# Antibody Fv variants against Halanaerobium nitrogen regulatory protein P-II

The surface this antibody Fv covers on Halanaerobium nitrogen regulatory protein P-II is mostly helical, with strands and loops at its margins. It mixes acidic side chains, lysines and exposed hydrophobic patches. All structures and affinity changes below come from computationally evaluating predicted complexes, not from measurement.

Target sequence: MKKIEAYIRPEKLNDLIDILESLGLKELSLSEIKNYNFKQIDPRTDYFDIDKLKRKIKVELIINYNEVDKFVDAIKKAANTGNFGDGKIFVYDIENAVRIRTGEEGVKAL

Starting design: VH: QVQLVQSGAEVKKPGSSVKVSCKASGGSVIYSSSSWVRQAPGQGLEYLGYILLNVGTPRYNQKFKGRVTITADKSTSTAYMELSSLRSEDTAVYYCARLQYDLEVLTDSEYWGQGTMVTVSS VL: DVVMTQSPLSLPVTLGQPASISCRSSQSFVGSILKPELYWFQQRPGQSPRRLIYKISNRDSGVPDRFSGSGSGTDFTLKISRVEAEDVGVYYCMQKLGSLITFGQGTKLEIK

Predicted complex (target, then binder):
């Protein structure tokens, strides 16, 4: 099992959701976050005005290890503008998963 | 180029059901959806639902939930819409539409079938 | 439920003159993580619908540049800079938010 965590531009979210659903993804988690970039921020002015920080969408999904390449490729292409600030994709190994309702573990908890 | 061909016109009695097919000539299914839209005589467009062709997952307009079933056969590139418990107000032209996204060039294309007239008469 | 309201419902226009069609959503999605997408469709007499504009202002392939879309929030507009005879038909806006898809009631464009 792998976790994919992607940070993308907000305007790419709708297309990404459509593409991920078309790949058979059944659920994902979304968070709105503020990006603090030390090279692009004057901490004397921009740090105190959180509304000027770059907004990103954090997308999290858990998938089978044999599907990682197709999901990473799809996210990379769907979220790409070719400009700085397109975001990043992180891939994590998942040691275990537990379904809270039933106690099912591993792949069965997904 | 994708071409969508729908099944022929049907005349049905109230209380029965109808199943309309929509076959695509070519195109990819992996990033594709098939939508169903109807148009009663002299009326506007009304959305019924769609299906994701690669995974077979349907989504329905809540107004029709329970009466509409949308399916697909990926091997024949054919989508189906079945409407049950037919009423006279279900008389309409039923269109299929396909949206195909090409992830390599980041564009999509939309294609429409010719429409299928379904007449519900008592 | 989201309702999309078009104005006018009937639009007689003289050839070569501009035309403007408005579309209003009954609900605002300001502050939502998912943003609604607005589309415009054309249905010529006796034909299937055709997409003209996707995502508010983007012309579909093969759509003449006399068609333009604009708007934000709940208010959207389709403009035709110079109406031609081939533009006769019914125009629909459509809002998409995920699987929630709603058409406007249509605007019939006619040549005077």
């Amino acid at each position: 099992m792998k976790k994919i965590e992607a940070y993308i531009r907000p305007e790419k979210l709708n297309d990404l959701i459509d593409i991920l659903e078309s790949l058979g993804l059944k659920e994902l988690s979304l968070s709105e976050i503020k990006n603090y970039n030390f090279k692009q921020i004057d901490p004397r002015t921009d740090y105190f005005d959180i509304d000027k920080l770059k907004r990103k969408i954090k997308v999290e999904l858990i998938i089978n290890y044999n599907e990682v390449d197709k999901f990473v490729d799809a996210i990379k292409k769907a979220a790409n503008t070719g400009n700085f600030g397109d975001g990043k994709i992180f891939v994590y190994d998942i040691e275990n998963a537990v379904r809270i309702r039933t106690g099912e573990e591993g792949v069965k908890a997904l | 180029q994708v071409q969508l061909v729908q099944s022929g016109a049907e005349v049905k009695k109230p209380g029965s059901s109808v199943k309309v097919s929509c076959k695509a000539s070519g195109g990819s299914v992996i990033y594709s959806s098939s939508s169903w839209v109807r148009q009663a005589p002299g009326q506007g467009l009304e959305y019924l639902g769609y299906i994701l062709l690669n995974v077979g997952t349907p989504r329905y307009n809540q107004k029709f939930k329970g009466r509409v079933t949308i399916t697909a056969d990926k091997s024949t590139s054919t989508a189906y819409m079945e409407l049950s418990s037919l009423r006279s107000e279900d008389t309409a032209v039923y269109y299929c539409a396909r949206l195909q996204y090409d992830l390599e060039v980041l564009t999509d294309s939309e294609y429409w079938g010719q429409g299928t007239m379904v007449t519900v008469s008592s | 439920d989201v309702v999309m309201t078009q104005s006018p419902l009937s639009l007689p226009v003289t050839l070569g003159q501009p035309a403007s069609i408005s579309c209003r959503s009954s609900q605002s999605f300001v502050g939502s993580i998912l943003k609604p997408e607005l589309y415009w469709f054309q249905q010529r007499p006796g034909q299937s619908p055709r997409r003209l504009i996707y995502k508010i202002s983007n012309r579909d392939s093969g759509v003449p540049d006399r068609f333009s879309g604009s708007g934000s929030g709940t208010d959207f507009t389709l403009k035709i800079s110079r109406v031609e005879a081939e533009d006769v038909g019914v125009y629909y806006c459509m809002q998409k938010l995920g699987s929630l898809i709603t058409f406007g009631q249509g605007t019939k464009l006619e040549i005077k």

Binder residues carry H: for the heavy chain or L: for the light chain, and unprefixed residues belong to the target. Numbering runs sequentially along each chain rather than following an antibody scheme. Each trial is compared with the baseline, the best design up to that point.

## 1. H:E104R

Predicted affinity falls sharply with H:E104R, so the baseline stays. This CDR-H3 glutamate forms a salt bridge with K77 while sitting near the like-charged D73. Arginine might suit D73, but it also puts a positive charge beside K77. The variant cannot be placed reliably, so the lost salt bridge is only the likely explanation.

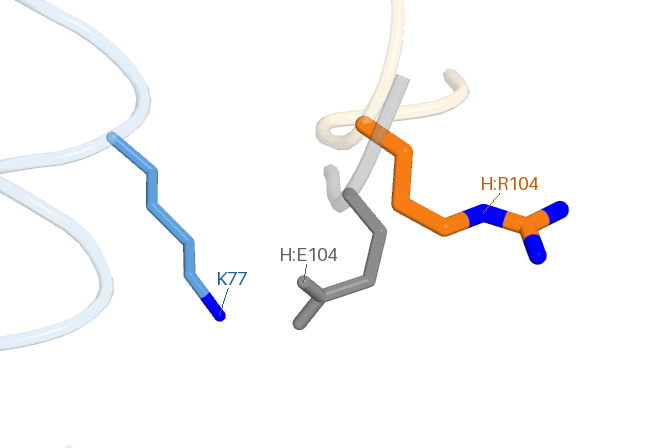
H:E104R near K77, with the old side chain in gray, the new one in orange and the target in blue. Only one of the repeated predictions is pictured each time, with dashes for its possible hydrogen bonds; some don't hold up in repeat predictions, and the text doesn't count them.

## 2. H:I30V + H:L103G

The pair H:I30V + H:L103G gives lower predicted affinity and is dropped. In the baseline, H:I30 in CDR-H1 rests against L23, and H:L103 in CDR-H3 lies across the helical patch of A74, K77 and A78. Both substitutions remove nonpolar surface, and glycine may also loosen the loop. The new arrangement is uncertain, and neither change can be blamed alone.

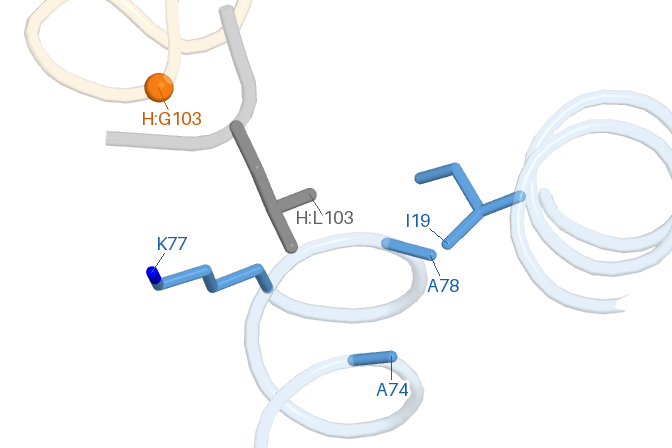
H:L103G with target residues I19, A74, K77 and A78.

## 3. L:E37Q + L:K55S

With L:E37Q + L:K55S, predicted affinity is much lower, and neither is kept. L:E37 in CDR-L1 hydrogen-bonds to N14 and lies close to the acidic D15, which forms a salt bridge with L:K55 in CDR-L2. Glutamine could ease the repulsion, but serine cannot replace the lysine's reach or charge. That loss may dominate, although there is no dependable structure to confirm it.

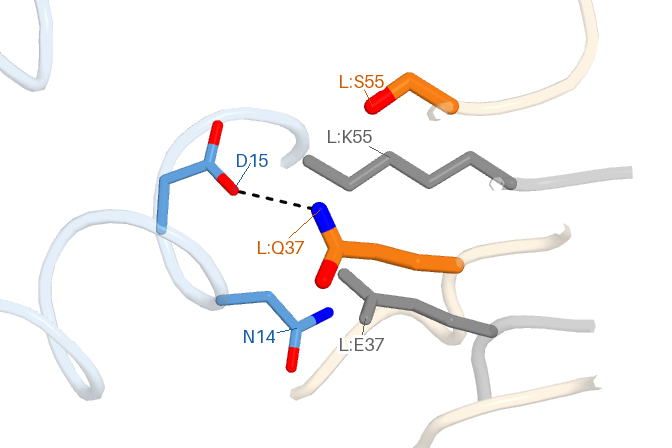
L:E37Q + L:K55S beside target residues N14 and D15.

## 4. L:I33L

L:I33L leaves predicted affinity about the same, and the baseline keeps isoleucine. This CDR-L1 side chain initially contacts the strand residues L30 and I57. Leucine retains L30 and trades I57 for L13, apparently exchanging one hydrophobic contact for a comparable one.

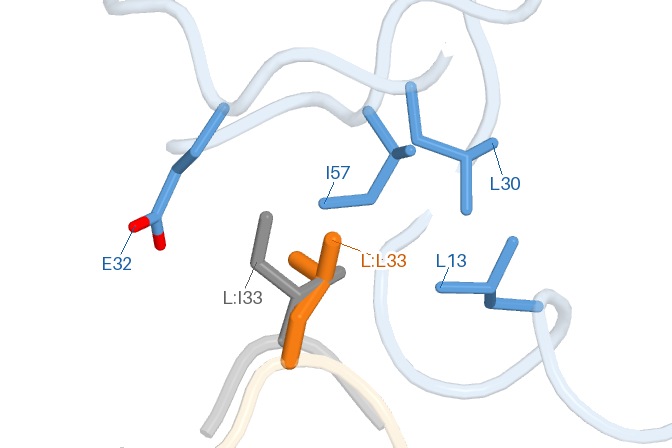
L:I33L among target residues L13, L30, E32 and I57.

## 5. L:K55Y

Under L:K55Y, predicted affinity falls steeply, so lysine stays. This time the salt-bridge partner of D15 is changed alone. Tyrosine is bulky and neutral, and the variant has no trustworthy binding geometry. The lysine's charge probably matters both for pairing with D15 and for offsetting the nearby L:E37.

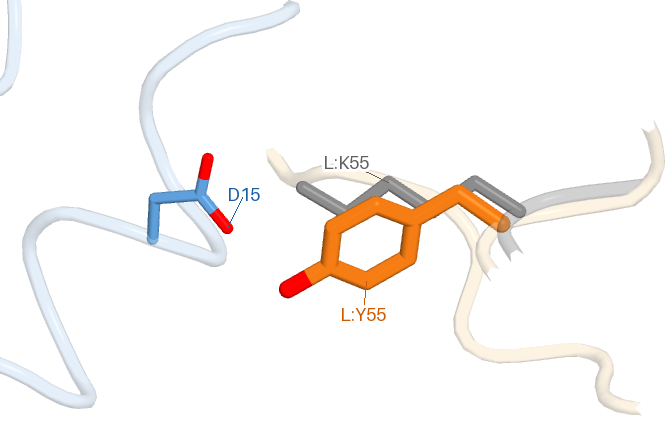
L:K55Y overlaid on the earlier design's pose, next to D15.

## 6. H:N54S

Predicted affinity is lower for H:N54S, which is set aside. The CDR-H2 asparagine hydrogen-bonds to the backbone of S22. Serine is also polar, but it is shorter and may not span the gap. Its actual contacts remain unresolved.

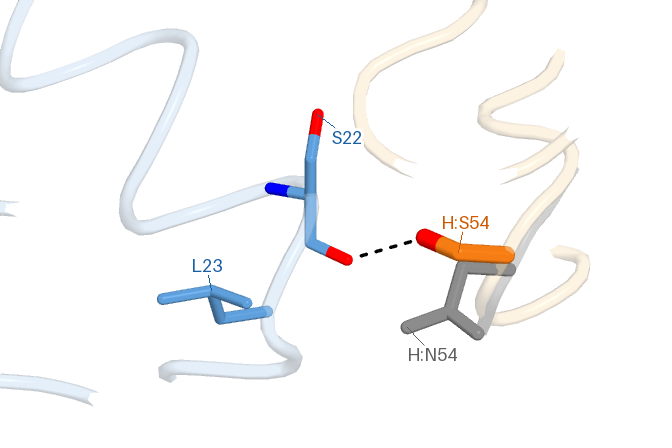
H:N54S alongside target residues S22 and L23.

## 7. H:L52A

H:L52A brings a large fall in predicted affinity and is discarded. H:L52 in CDR-H2 leans on E21, whose methylene groups offer nonpolar surface despite the charged tip. Trimming leucine to a methyl group plausibly leaves a gap or removes support for the loop, but the modelled complex is too uncertain to say which.

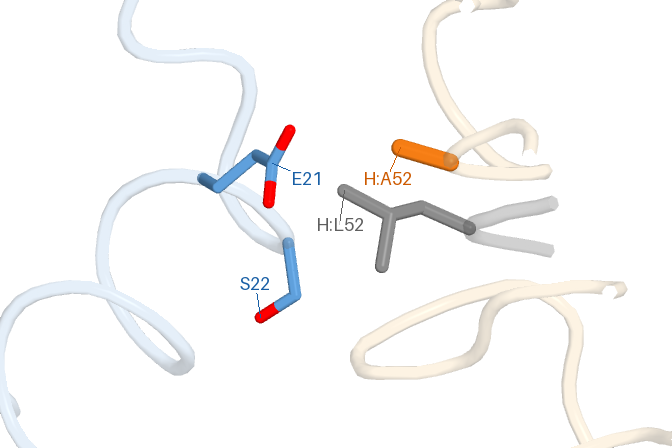
H:L52A with target residues E21 and S22.

## 8. H:T57N

After H:T57N, predicted affinity is essentially unchanged, and threonine stays. The CDR-H2 threonine only grazes E21, whereas asparagine hydrogen-bonds to it. E21 already has a salt bridge with H:R59, and an added polar contact may do little more than repay the cost of displacing water.

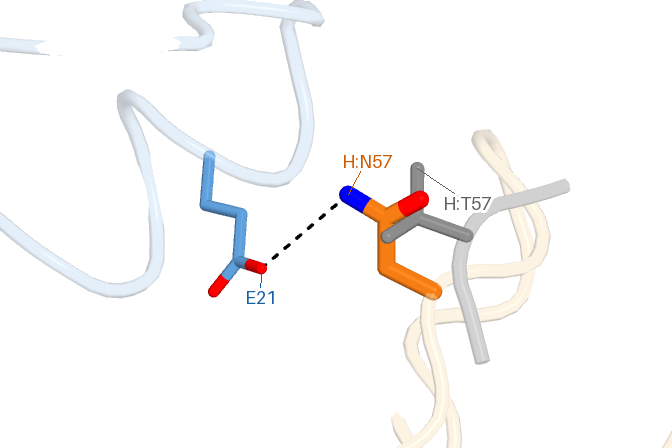
H:T57N next to target residue E21.

## 9. H:L106K

Predicted affinity rises with H:L106K, which becomes the baseline. The CDR-H3 leucine makes only glancing contact with K77 and N80. Lysine lies against N80 and hydrogen-bonds to the backbone of K77. Here the target's helix gives way to a loop, and a long, flexible donor can probably reach a backbone carbonyl that leucine cannot use.

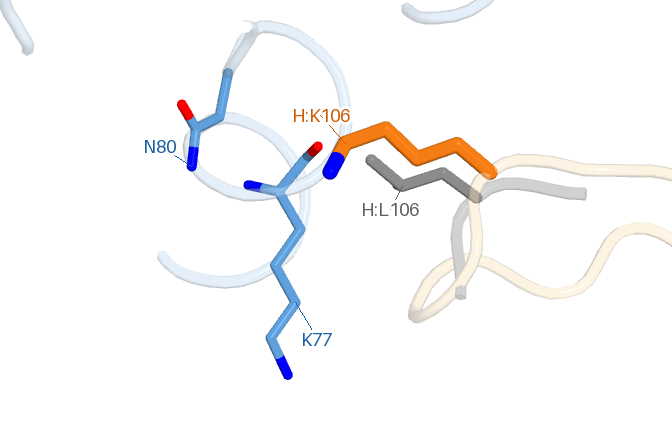
H:L106K with target residues K77 and N80.

## 10. L:I33L + L:L97F

Combining L:I33L + L:L97F gives higher predicted affinity, and both are carried forward. In the current baseline L:I33 contacts E32 and I57, while leucine settles along the strand at L30, S31 and E32. Position L:97 in CDR-L3 has no consistent target contact as either residue. Elsewhere, H:K106 gains a hydrogen bond to the backbone of N80.

L:I33L alone made little difference in trial 4, which hints at an indirect contribution from phenylalanine. The background has changed since then, however, so the credit belongs to the pair.

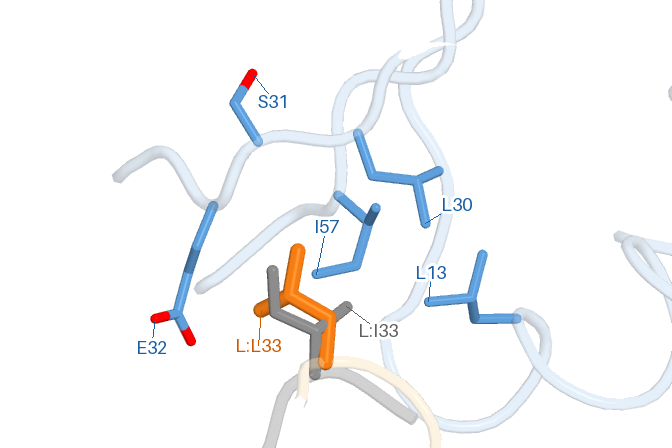
L:I33L with target residues L13, L30, S31, E32 and I57.

## 11. H:V55L + L:K55R

For H:V55L + L:K55R, predicted affinity is far lower, and the baseline holds. H:V55 in CDR-H2 skims the stretch from E21 to G24, where a larger leucine could cause crowding. Arginine preserves the charge of L:K55 but changes the shape and reach of the group facing D15. Either could be responsible, and the variant yields no reliable contacts to separate them.

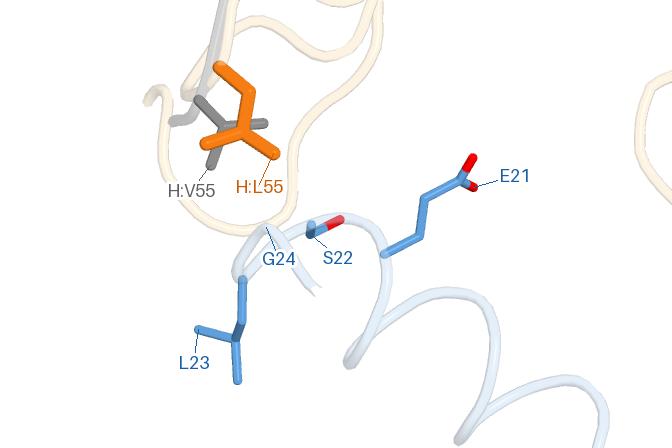
H:V55L beside target residues E21, S22, L23 and G24.

## 12. H:K106L

Predicted affinity falls on making the reversion H:K106L, so lysine is retained. Lysine hydrogen-bonds to the backbones of K77 and N80 and sits against A78 and N80, whereas leucine merely brushes these residues. L:E37 picks up contact with N14, evidently not enough to compensate. Together with trial 9, this supports a role for the backbone hydrogen bonds.

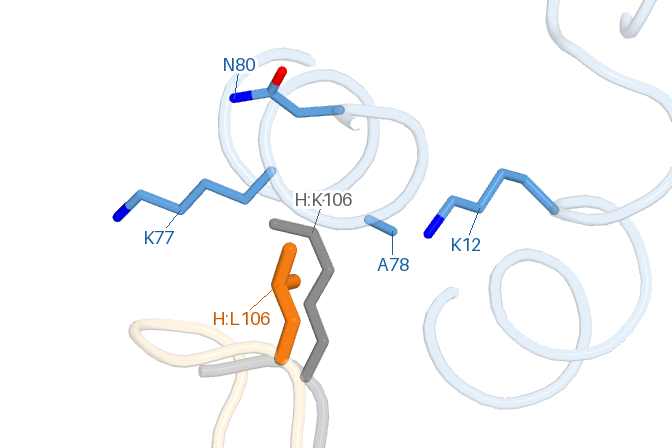
H:K106L among target residues K12, K77, A78 and N80.

## 13. H:N54S

When H:N54S is tried on the updated baseline, predicted affinity falls heavily, and asparagine stays. The hydrogen bond to the S22 backbone is again at stake, and again the serine variant cannot be positioned with confidence. A loss in both backgrounds suggests that the amide's reach matters, though the contacts do not explain why the penalty is larger here.

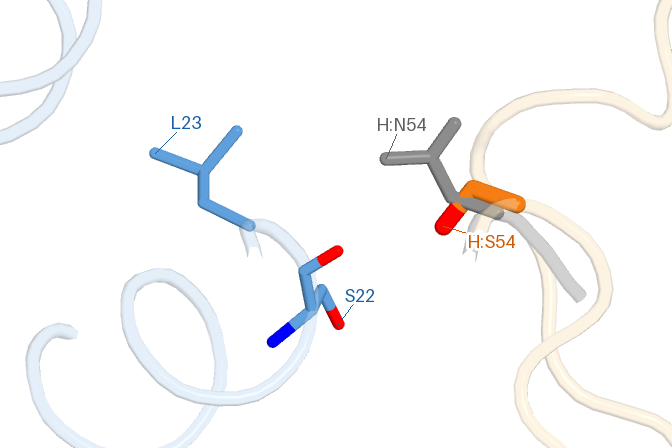
H:N54S overlaid on the earlier design's pose, near S22 and L23.

## 14. H:Y101D + H:K106D

H:Y101D + H:K106D makes predicted affinity much lower and is not adopted. In CDR-H3, H:Y101 covers the hydrophobic I19, and H:K106 donates hydrogen bonds to the target backbone. Aspartate looks poorly suited to both jobs, being short, costly to bury and unable to donate to carbonyls when charged. With both changed and no credible pose, their shares of the loss are unknown.

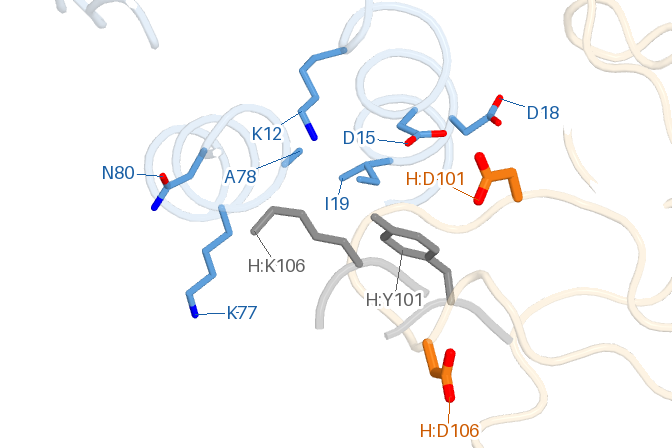
H:Y101D + H:K106D overlaid on the earlier design's pose, with K12, D15, D18, I19, K77, A78 and N80.

## 15. H:Y50W + H:L103I

Predicted affinity falls a long way with H:Y50W + H:L103I, leaving the baseline in place. H:Y50 in CDR-H2 has only marginal contact with E21, and tryptophan may be too large for its surroundings. Isoleucine branches closer to the backbone than H:L103 and could spoil its fit against A74, K77 and A78. Both ideas are tentative because the variant's placement is unclear.

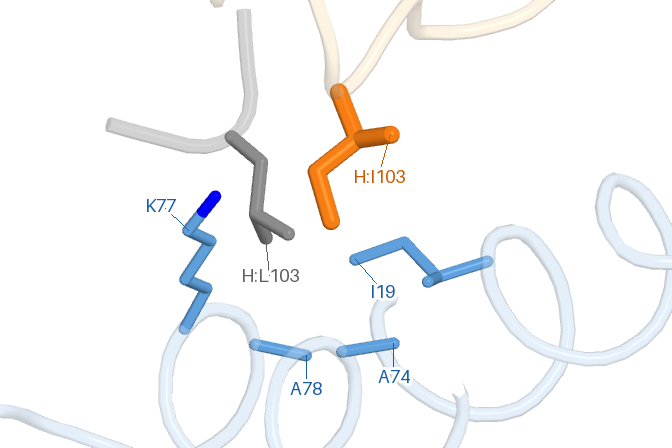
H:L103I with target residues I19, A74, K77 and A78.

## 16. L:I101R

With L:I101R, predicted affinity is higher, and the substitution is kept. Neither isoleucine nor arginine at this CDR-L3 position touches the target consistently. The change seen elsewhere is that H:K106 now lies near the like-charged K12, which would not be expected to help. The contacts therefore do not explain the gain, though an effect on loop shape or long-range electrostatics is possible.

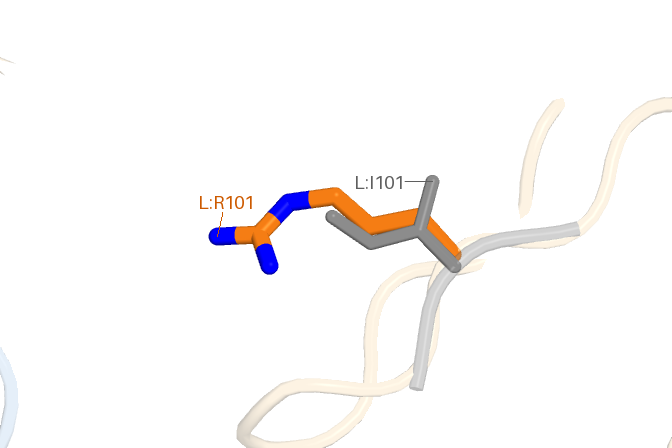
L:I101R, with no target residue close enough to be drawn.

## The best design and what the target wants

The best design comes from trial 16 and carries H:L106K + L:I33L + L:L97F + L:I101R. Its predicted affinity is much higher than that of the start, and its interface is modelled with moderate confidence.

Final design: VH: QVQLVQSGAEVKKPGSSVKVSCKASGGSVIYSSSSWVRQAPGQGLEYLGYILLNVGTPRYNQKFKGRVTITADKSTSTAYMELSSLRSEDTAVYYCARLQYDLEVKTDSEYWGQGTMVTVSS VL: DVVMTQSPLSLPVTLGQPASISCRSSQSFVGSLLKPELYWFQQRPGQSPRRLIYKISNRDSGVPDRFSGSGSGTDFTLKISRVEAEDVGVYYCMQKFGSLRTFGQGTKLEIK

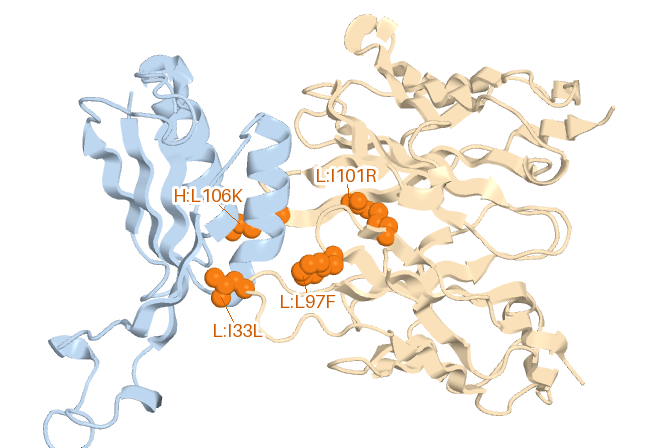
The whole final complex, with the target in pale blue, the binder in pale orange and side chains that differ from the start as orange spheres.

The predictions favor complementary charges on the target's helices. Single substitutions support lysine at L:55 facing D15 and glutamate at H:104 facing K77. The salt bridges from L:K96 to D18 and from H:R59 to E21 fit the same pattern, though neither is tested. Side chains that reach the target backbone are also preferred: asparagine at H:54 for S22, and lysine at H:106 for K77 and N80.

Among the nonpolar contacts, leucine at H:52 has the clearest support. H:I30, H:Y101 and H:L103 cover hydrophobic surface and look worth keeping, although their evidence comes only from paired substitutions. L:33 accepts isoleucine or leucine. In CDR-L3, the predictions favor arginine at L:101, and phenylalanine at L:97 together with L:I33L, even without steady contact from either CDR-L3 residue.

The changes to avoid, on these predictions, are removing or reversing a salt-bridging charge, shortening a side chain that reaches the backbone, and trimming a hydrophobic contact. Even conservative-looking pairs of substitutions can be costly, and an added hydrogen bond does not always raise predicted affinity.